# Shaping a minibinder for a DUF3247 family protein

The target is a DUF3247 family protein from Gammaproteobacteria.

Target sequence: MSRIAPRIHTDPAQIARLEALLPQLDGETQVELILHDGRRLLGTVAVRPTVQQYRNVAGDEGSNGQLRVDDYDTPVQQHHVWLDEIASIRRLPPRV

Starting binder sequence: SLLSPAEREAARRARRAEIVRSRAFFDRVMGAADKEGKLSDDDKRFKRNTLPTLDEMLAEVDAQ

In silico complex, binder last:
Amino acid sequence: MSRIAPRIHTDPAQIARLEALLPQLDGETQVELILHDGRRLLGTVAVRPTVQQYRNVAGDEGSNGQLRVDDYDTPVQQHHVWLDEIASIRRLPPRV
Amino acid sequence: SLLSPAEREAARRARRAEIVRSRAFFDRVMGAADKEGKLSDDDKRFKRNTLPTLDEMLAEVDAQ
């Protein structure tokens, strides 16, 4: 196994938190993401993420996931976000 | 036409089952942690927001 993450999670409550994000992040869903550091990202989910096993730099194993979002206003700009960075998700209303 | 009515209904049922399963898992685990006093304020807020969101998604699927 060679997948590396900056953070990994082994606590059941944290894993459940990550897993609960997945139904909200189907590919092509337009979302507002509020991150734990206060950043706000608007965009379209590129592909539905998965929760997978990673190692951190110390070699500990645990869960995380990677999310790619195409920027809402400038779709060629893609944001990469770890699932554990997400504080909240809101689905955006359809554009008119 | 890409999907028959039967195929559309099967896809809707599969999506619904996925959301139901995710909601049940989340509710059970977060509920247990909450009962033990192990949730942070951020975790409690996340739980309060997530359960209604999953219920809303179920309602949307059921309206299709």
């Amino acid at each position: 196994m060679s997948r590396i993450a900056p953070r990994i999670h082994t606590d059941p409550a944290q894993i459940a938190r990550l897993e609960a994000l997945l139904p909200q992040l189907d590919g092509e869903t337009q979302v507002e993401l509020i991150l734990h550091d206060g950043r706000r990202l608007l965009g379209t989910v590129a592909v539905r993420p998965t929760v997978q096993q990673y190692r951190n730099v110390a070699g500990d194993e645990g869960s995380n996931g990677q999310l790619r979002v195409d920027d809402y206003d400038t779709p060629v700009q893609q944001h990469h976000v770890w699932l554990d960075e997400i504080a909240s998700i809101r689905r955006l209303p359809p554009r008119v | 036409s890409l999907l028959s009515p039967a195929e559309r209904e099967a896809a809707r049922r599969a999506r619904r089952a996925e959301i139901v399963r995710s909601r049940a898992f989340f509710d059970r685990v977060m509920g247990a942690a909450d009962k033990e006093g192990k949730l942070s304020d951020d975790d409690k807020r996340f739980k309060r927001n997530t359960l209604p969101t999953l219920d809303e998604m179920l309602a949307e699927v059921d309206a299709q």

All structures here are computed rather than measured, so every effect on binding is a prediction.

## The target helix and the binder's flanks

Problem: What does E36→R + N49→D, one replacement in each binder helix, do to the starting design?

Solution: Predicted binding is greatly reduced. Neither original residue holds a steady target contact, yet the variant has no reliable placement on the target. The contacts do not explain the loss, and the starting design remains the running best.

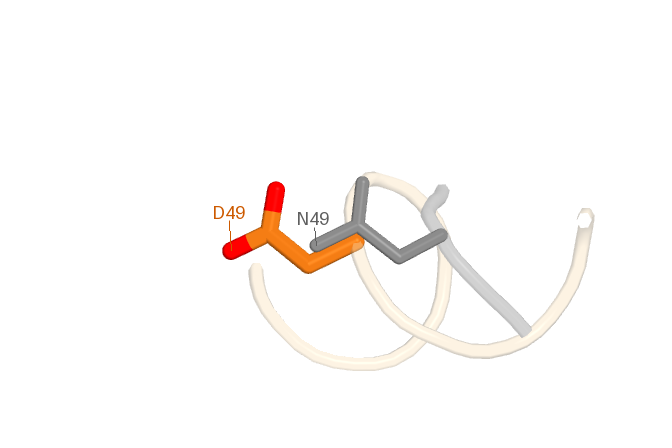
Binder N49→D is shown with the old side chain gray and the new one orange; target residues, blue in other close-ups, are too distant to appear. The close-ups each come from a single predicted structure, whose polar contacts are dashed; a bond that most other predictions lack is treated as absent in the text.

Problem: How does F25→R + V29→A in binder helix 1 fare?

Solution: Predicted binding is greatly improved, and this variant becomes the running best. Binder F25 lay against target A16 and E19, whereas R25 forms a salt bridge with E19. Binder V29 packed against target P12 and A16, while the smaller A29 only grazes these and A13. Binder D42 also gains a salt bridge to target R17. Facing an acid with a positive charge plausibly helps, but neither replacement is tested alone.

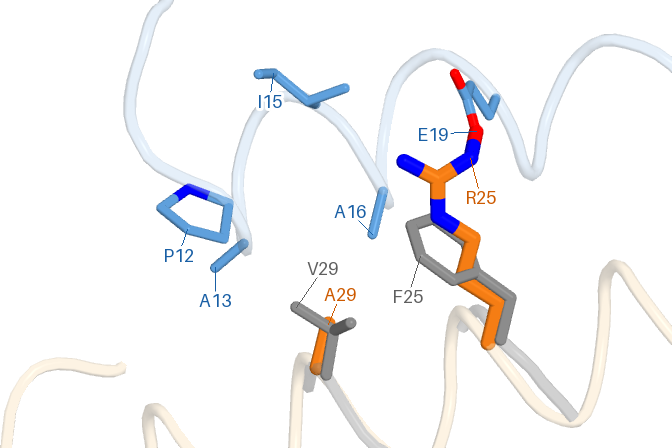
Binder F25→R + V29→A is shown with target P12, A13, I15, A16 and E19.

Problem: With that pair carried forward, what follows from L54→W in binder helix 2?

Solution: The replacement is predicted to destabilize the complex. Binder L54 brushed target A20, P23 and Q24; W54 packs against A20 and P23, and binder F46 gains contact with A20. However, binder D42 loses its salt bridge to target R17, D43 its hydrogen bond to target Q14, and M57 its packing against target R91. The bulky ring may shift the helix at their expense.

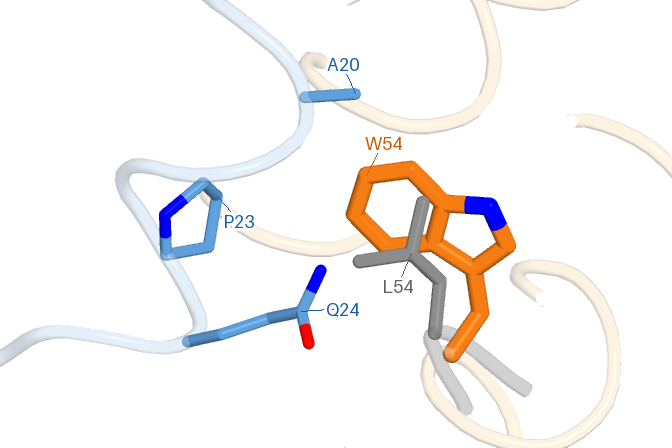
Binder L54→W is shown with target A20, P23 and Q24.

Problem: What does E36→R in binder helix 1 do by itself?

Solution: Predicted binding is sharply reduced. Binder E36 has no stable target partner, yet the variant cannot be placed with confidence. This charge reversal is therefore enough to harm the running best, perhaps by upsetting the binder's own charge balance.

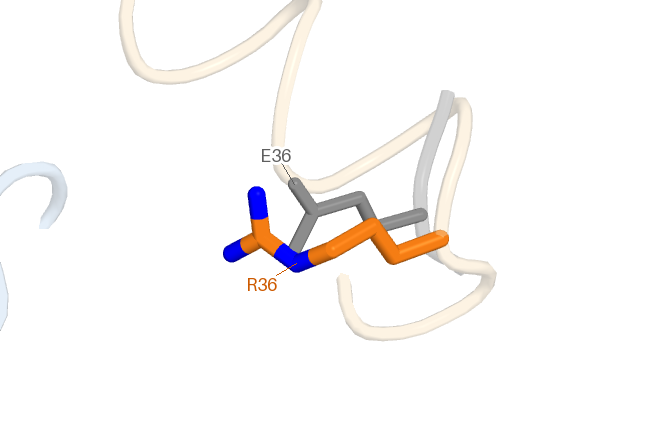
Binder E36→R is shown with no target residue near enough to draw.

Problem: How does L54→I in binder helix 2 compare with the running best?

Solution: It is predicted to destabilize the complex severely. Leucine's light contacts with target A20, P23 and Q24 give way to an uncertain binding arrangement. Isoleucine branches nearer the backbone and tryptophan is much larger, so both results suggest that leucine's shape matters here.

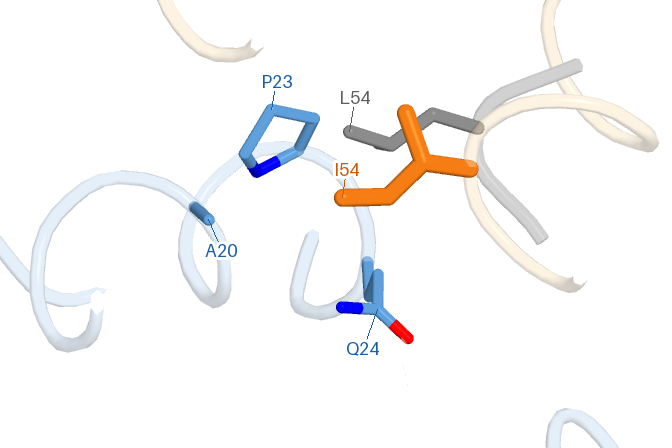
Binder L54→I appears beside target A20, P23 and Q24.

## Around target R17, P23 and R91

Problem: What happens with I19→V + D43→H, in binder helices 1 and 2 respectively?

Solution: Predicted binding is greatly reduced, and no dependable complex emerges. Binder I19 has no steady target contact, but D43 forms a hydrogen bond with target Q14 and a salt bridge with target R17. Histidine lacks the negative charge for that bridge, a plausible cost, though valine may contribute too.

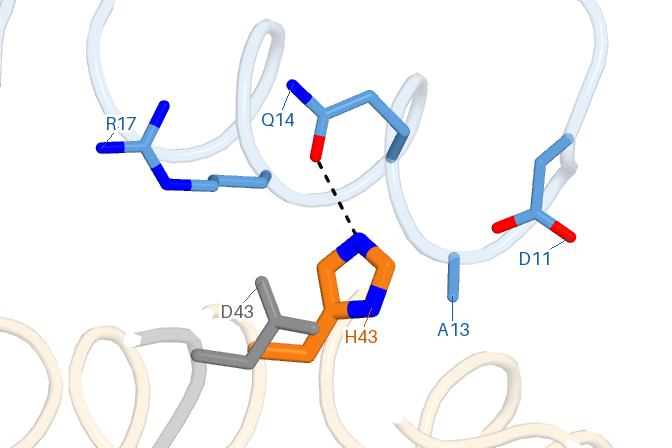
Binder D43→H is shown with target D11, A13, Q14 and R17.

Problem: What is the effect of I19→A alone in binder helix 1?

Solution: This replacement is predicted to destabilize the complex strongly. Binder I19 has no lasting target contact to lose, yet with alanine the binder's position becomes uncertain. The larger hydrophobic side chain may support packing between the binder's own helices.

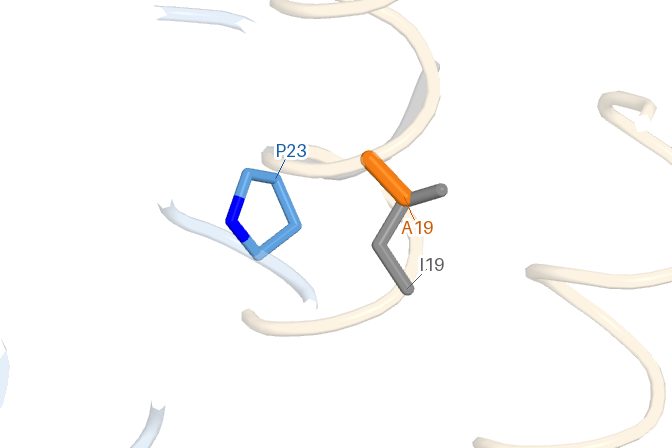
Binder I19→A appears beside target P23.

Problem: How does the complex respond to E56→W in binder helix 2?

Solution: Predicted binding is much reduced. Binder E56 only skims target R91 in the running best, and W56 keeps no consistent target contact. Charges attract even without close packing, which may be why the acid suits this position.

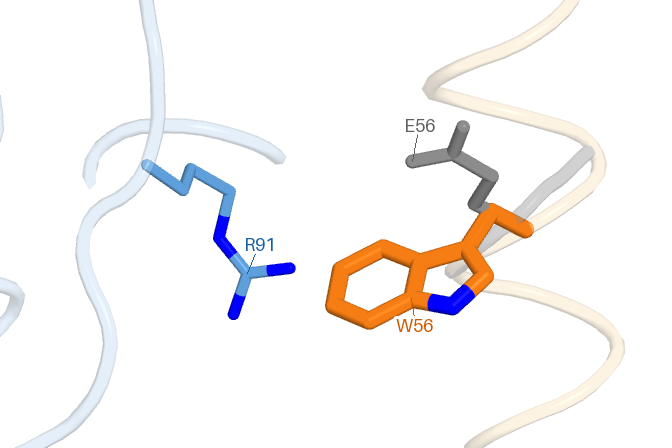
Binder E56→W is shown with target R91.

Problem: What comes of R25→T + D42→E, in binder helices 1 and 2?

Solution: The pair is predicted to destabilize the complex greatly. Binder R25 and D42 formed salt bridges with target E19 and R17 respectively, while the variant finds no convincing fit. Threonine removes a charge and glutamate extends one farther from the backbone; either or both could be responsible.

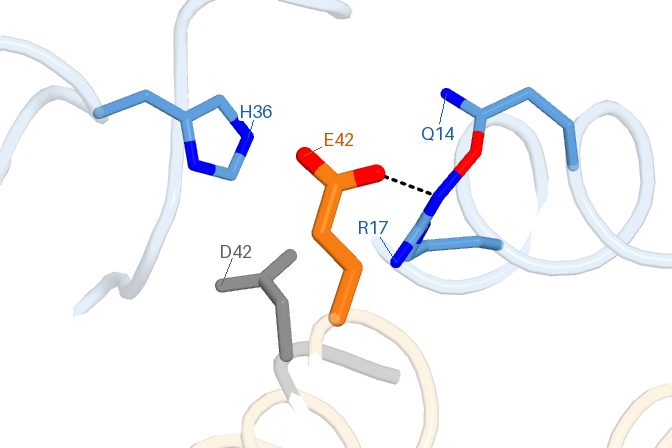
Binder D42→E is shown with target Q14, R17 and H36.

## The central patch and its charged borders

Problem: What does E18→Q + S22→P do in binder helix 1?

Solution: Predicted binding is steeply reduced. Binder E18's salt bridge with target R48 becomes a hydrogen bond and packing. Binder S22 grazed target P23, while P22 packs against target E19 and P23. Contact with target A20 passes from binder F26 to F46, and binder D43 loses its hydrogen bond to target Q14. The lost charge and proline's tendency to distort helices may outweigh the added packing.

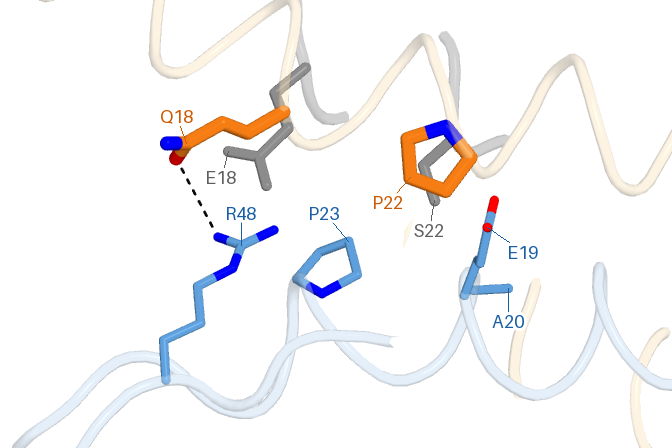
Binder E18→Q + S22→P is shown with target E19, A20, P23 and R48.

Problem: How does F46→I + E60→Y in binder helix 2 turn out?

Solution: It is predicted to destabilize the complex severely, leaving no trustworthy arrangement. Binder F46 rested against target R17 and L21, and E60 formed a salt bridge with target R91. The variant gives up both a broad packing surface and a complementary charge, and their effects cannot be separated.

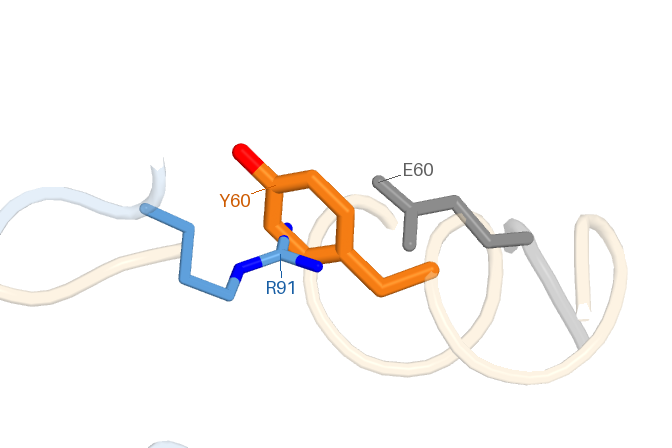
Binder E60→Y is shown near target R91, with the variant overlaid on the earlier design's pose.

Problem: What results from T50→S in binder helix 2?

Solution: Predicted binding is greatly reduced. Binder T50 lightly touches target A20 and Q24, whereas the serine variant cannot be positioned reliably. Threonine's extra methyl group may fill a small gap, though such faint contacts hardly explain so large an effect.

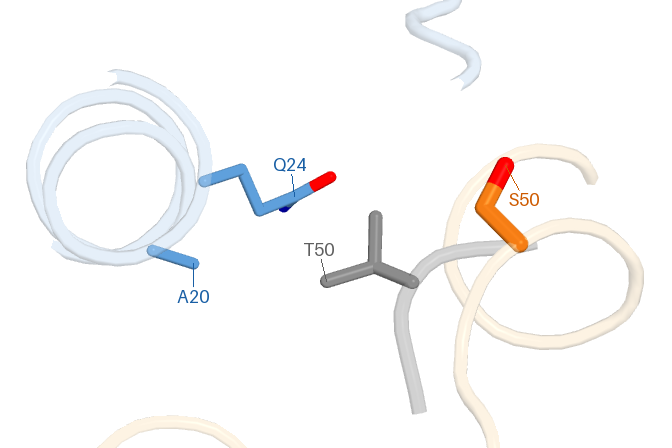
Binder T50→S is shown near target A20 and Q24, with the variant superimposed on the earlier design's pose.

Problem: How does F26→Q in binder helix 1 affect the design?

Solution: The replacement is predicted to destabilize the complex strongly. Binder F26 covers target A16, R17 and A20, and with glutamine no clear binding mode remains. Two alanines and an arginine's hydrocarbon stem offer a nonpolar surface that probably suits a ring better than a polar amide.

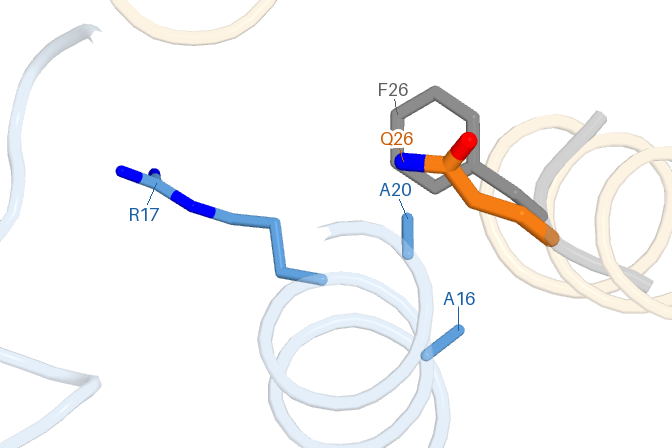
Binder F26→Q is shown near target A16, R17 and A20, with the variant placed in the earlier design's pose.

Problem: What follows from R15→H in binder helix 1?

Solution: Predicted binding is sharply reduced. Binder R15 forms a hydrogen bond with the backbone of target P23 and a salt bridge with target D26, while H15 scarcely reaches D26. Arginine's length and charge apparently outweigh any repulsion from nearby target R48.

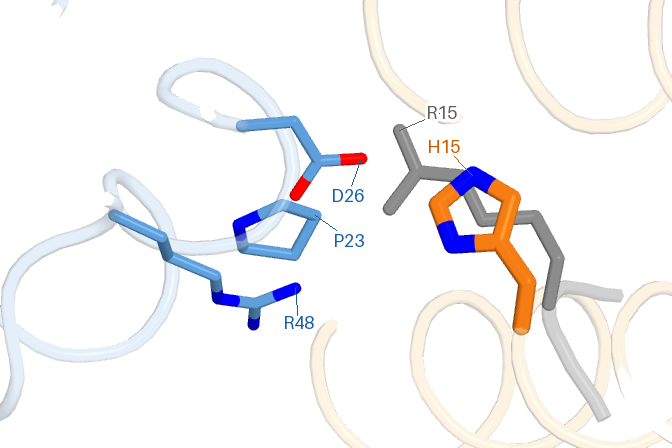
Binder R15→H is shown with target P23, D26 and R48.

## The periphery and target P12

Problem: What does K47→W in binder helix 2 do?

Solution: Predicted binding is improved, making this variant the running best. Neither lysine nor tryptophan contacts the target steadily, so the contacts leave the gain unexplained. An effect on the binder's own packing is one possibility.

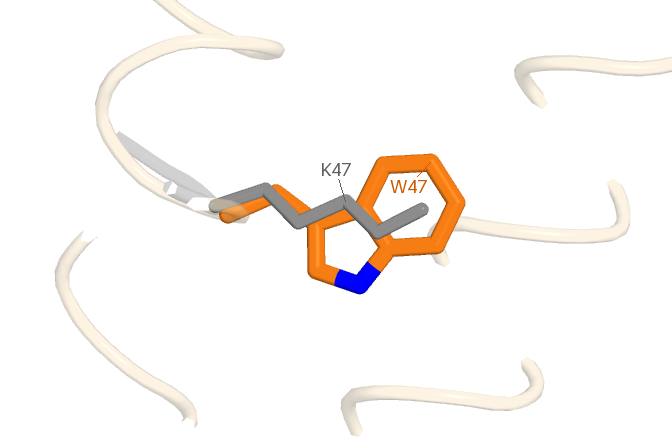
Binder K47→W is shown with no target residue close enough to draw.

Problem: With W47 carried forward, how does A29→V + V61→T, in binder helices 1 and 2, fare?

Solution: Predicted binding is essentially unchanged, and the running best stays. Binder A29 grazed target A13 and A16, while V29 packs against P12 and A16. Binder M30 gains contact with target R17, and binder position 61 has no steady partner either way. The added packing seems to bring little, unless T61 offsets it.

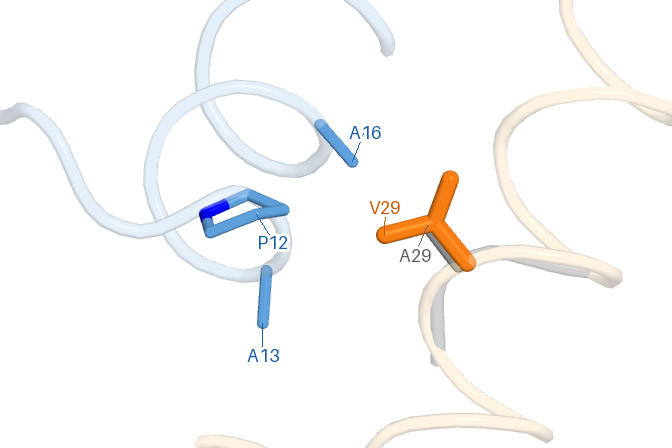
Binder A29→V is shown with target P12, A13 and A16.

## The whole interface

The best design overall carries F25→R + V29→A + K47→W. Its interface is confidently modelled, and its predicted binding is greatly improved over the start.

Final binder sequence: SLLSPAEREAARRARRAEIVRSRARFDRAMGAADKEGKLSDDDKRFWRNTLPTLDEMLAEVDAQ

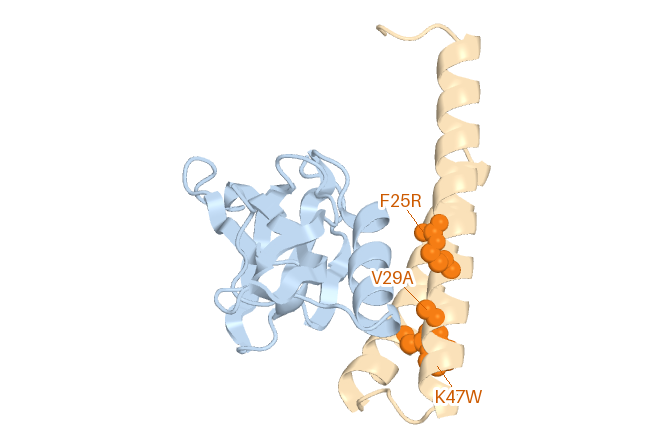
The final complex is shown with the target pale blue, the binder pale orange and side chains that differ from the start as orange spheres.

The predictions favor a nonpolar center bordered by complementary charges. In the center, binder F26 covers target A16, R17 and A20, and F46 meets target R17 and L21. Binder M30 lies against target A13, and M57 against target P23, Q24 and R91.

Around them, the favored binder has arginine at 15 for target D26 and the P23 backbone. It also has acids facing the target's arginines: E18 for R48, D42 and D43 for R17, and E56 and E60 for R91. Binder R25 and A29 are favored as a pair, although the bridge to target E19 is not among the final design's steady contacts.

Binder positions with little or no target contact matter too, with the predictions favoring I19, E36, W47, T50 and L54. They argue against removing paired charges, making position 26 polar and, less certainly, placing proline within helix 1. Extra packing is not favored when it comes at the cost of salt bridges and hydrogen bonds.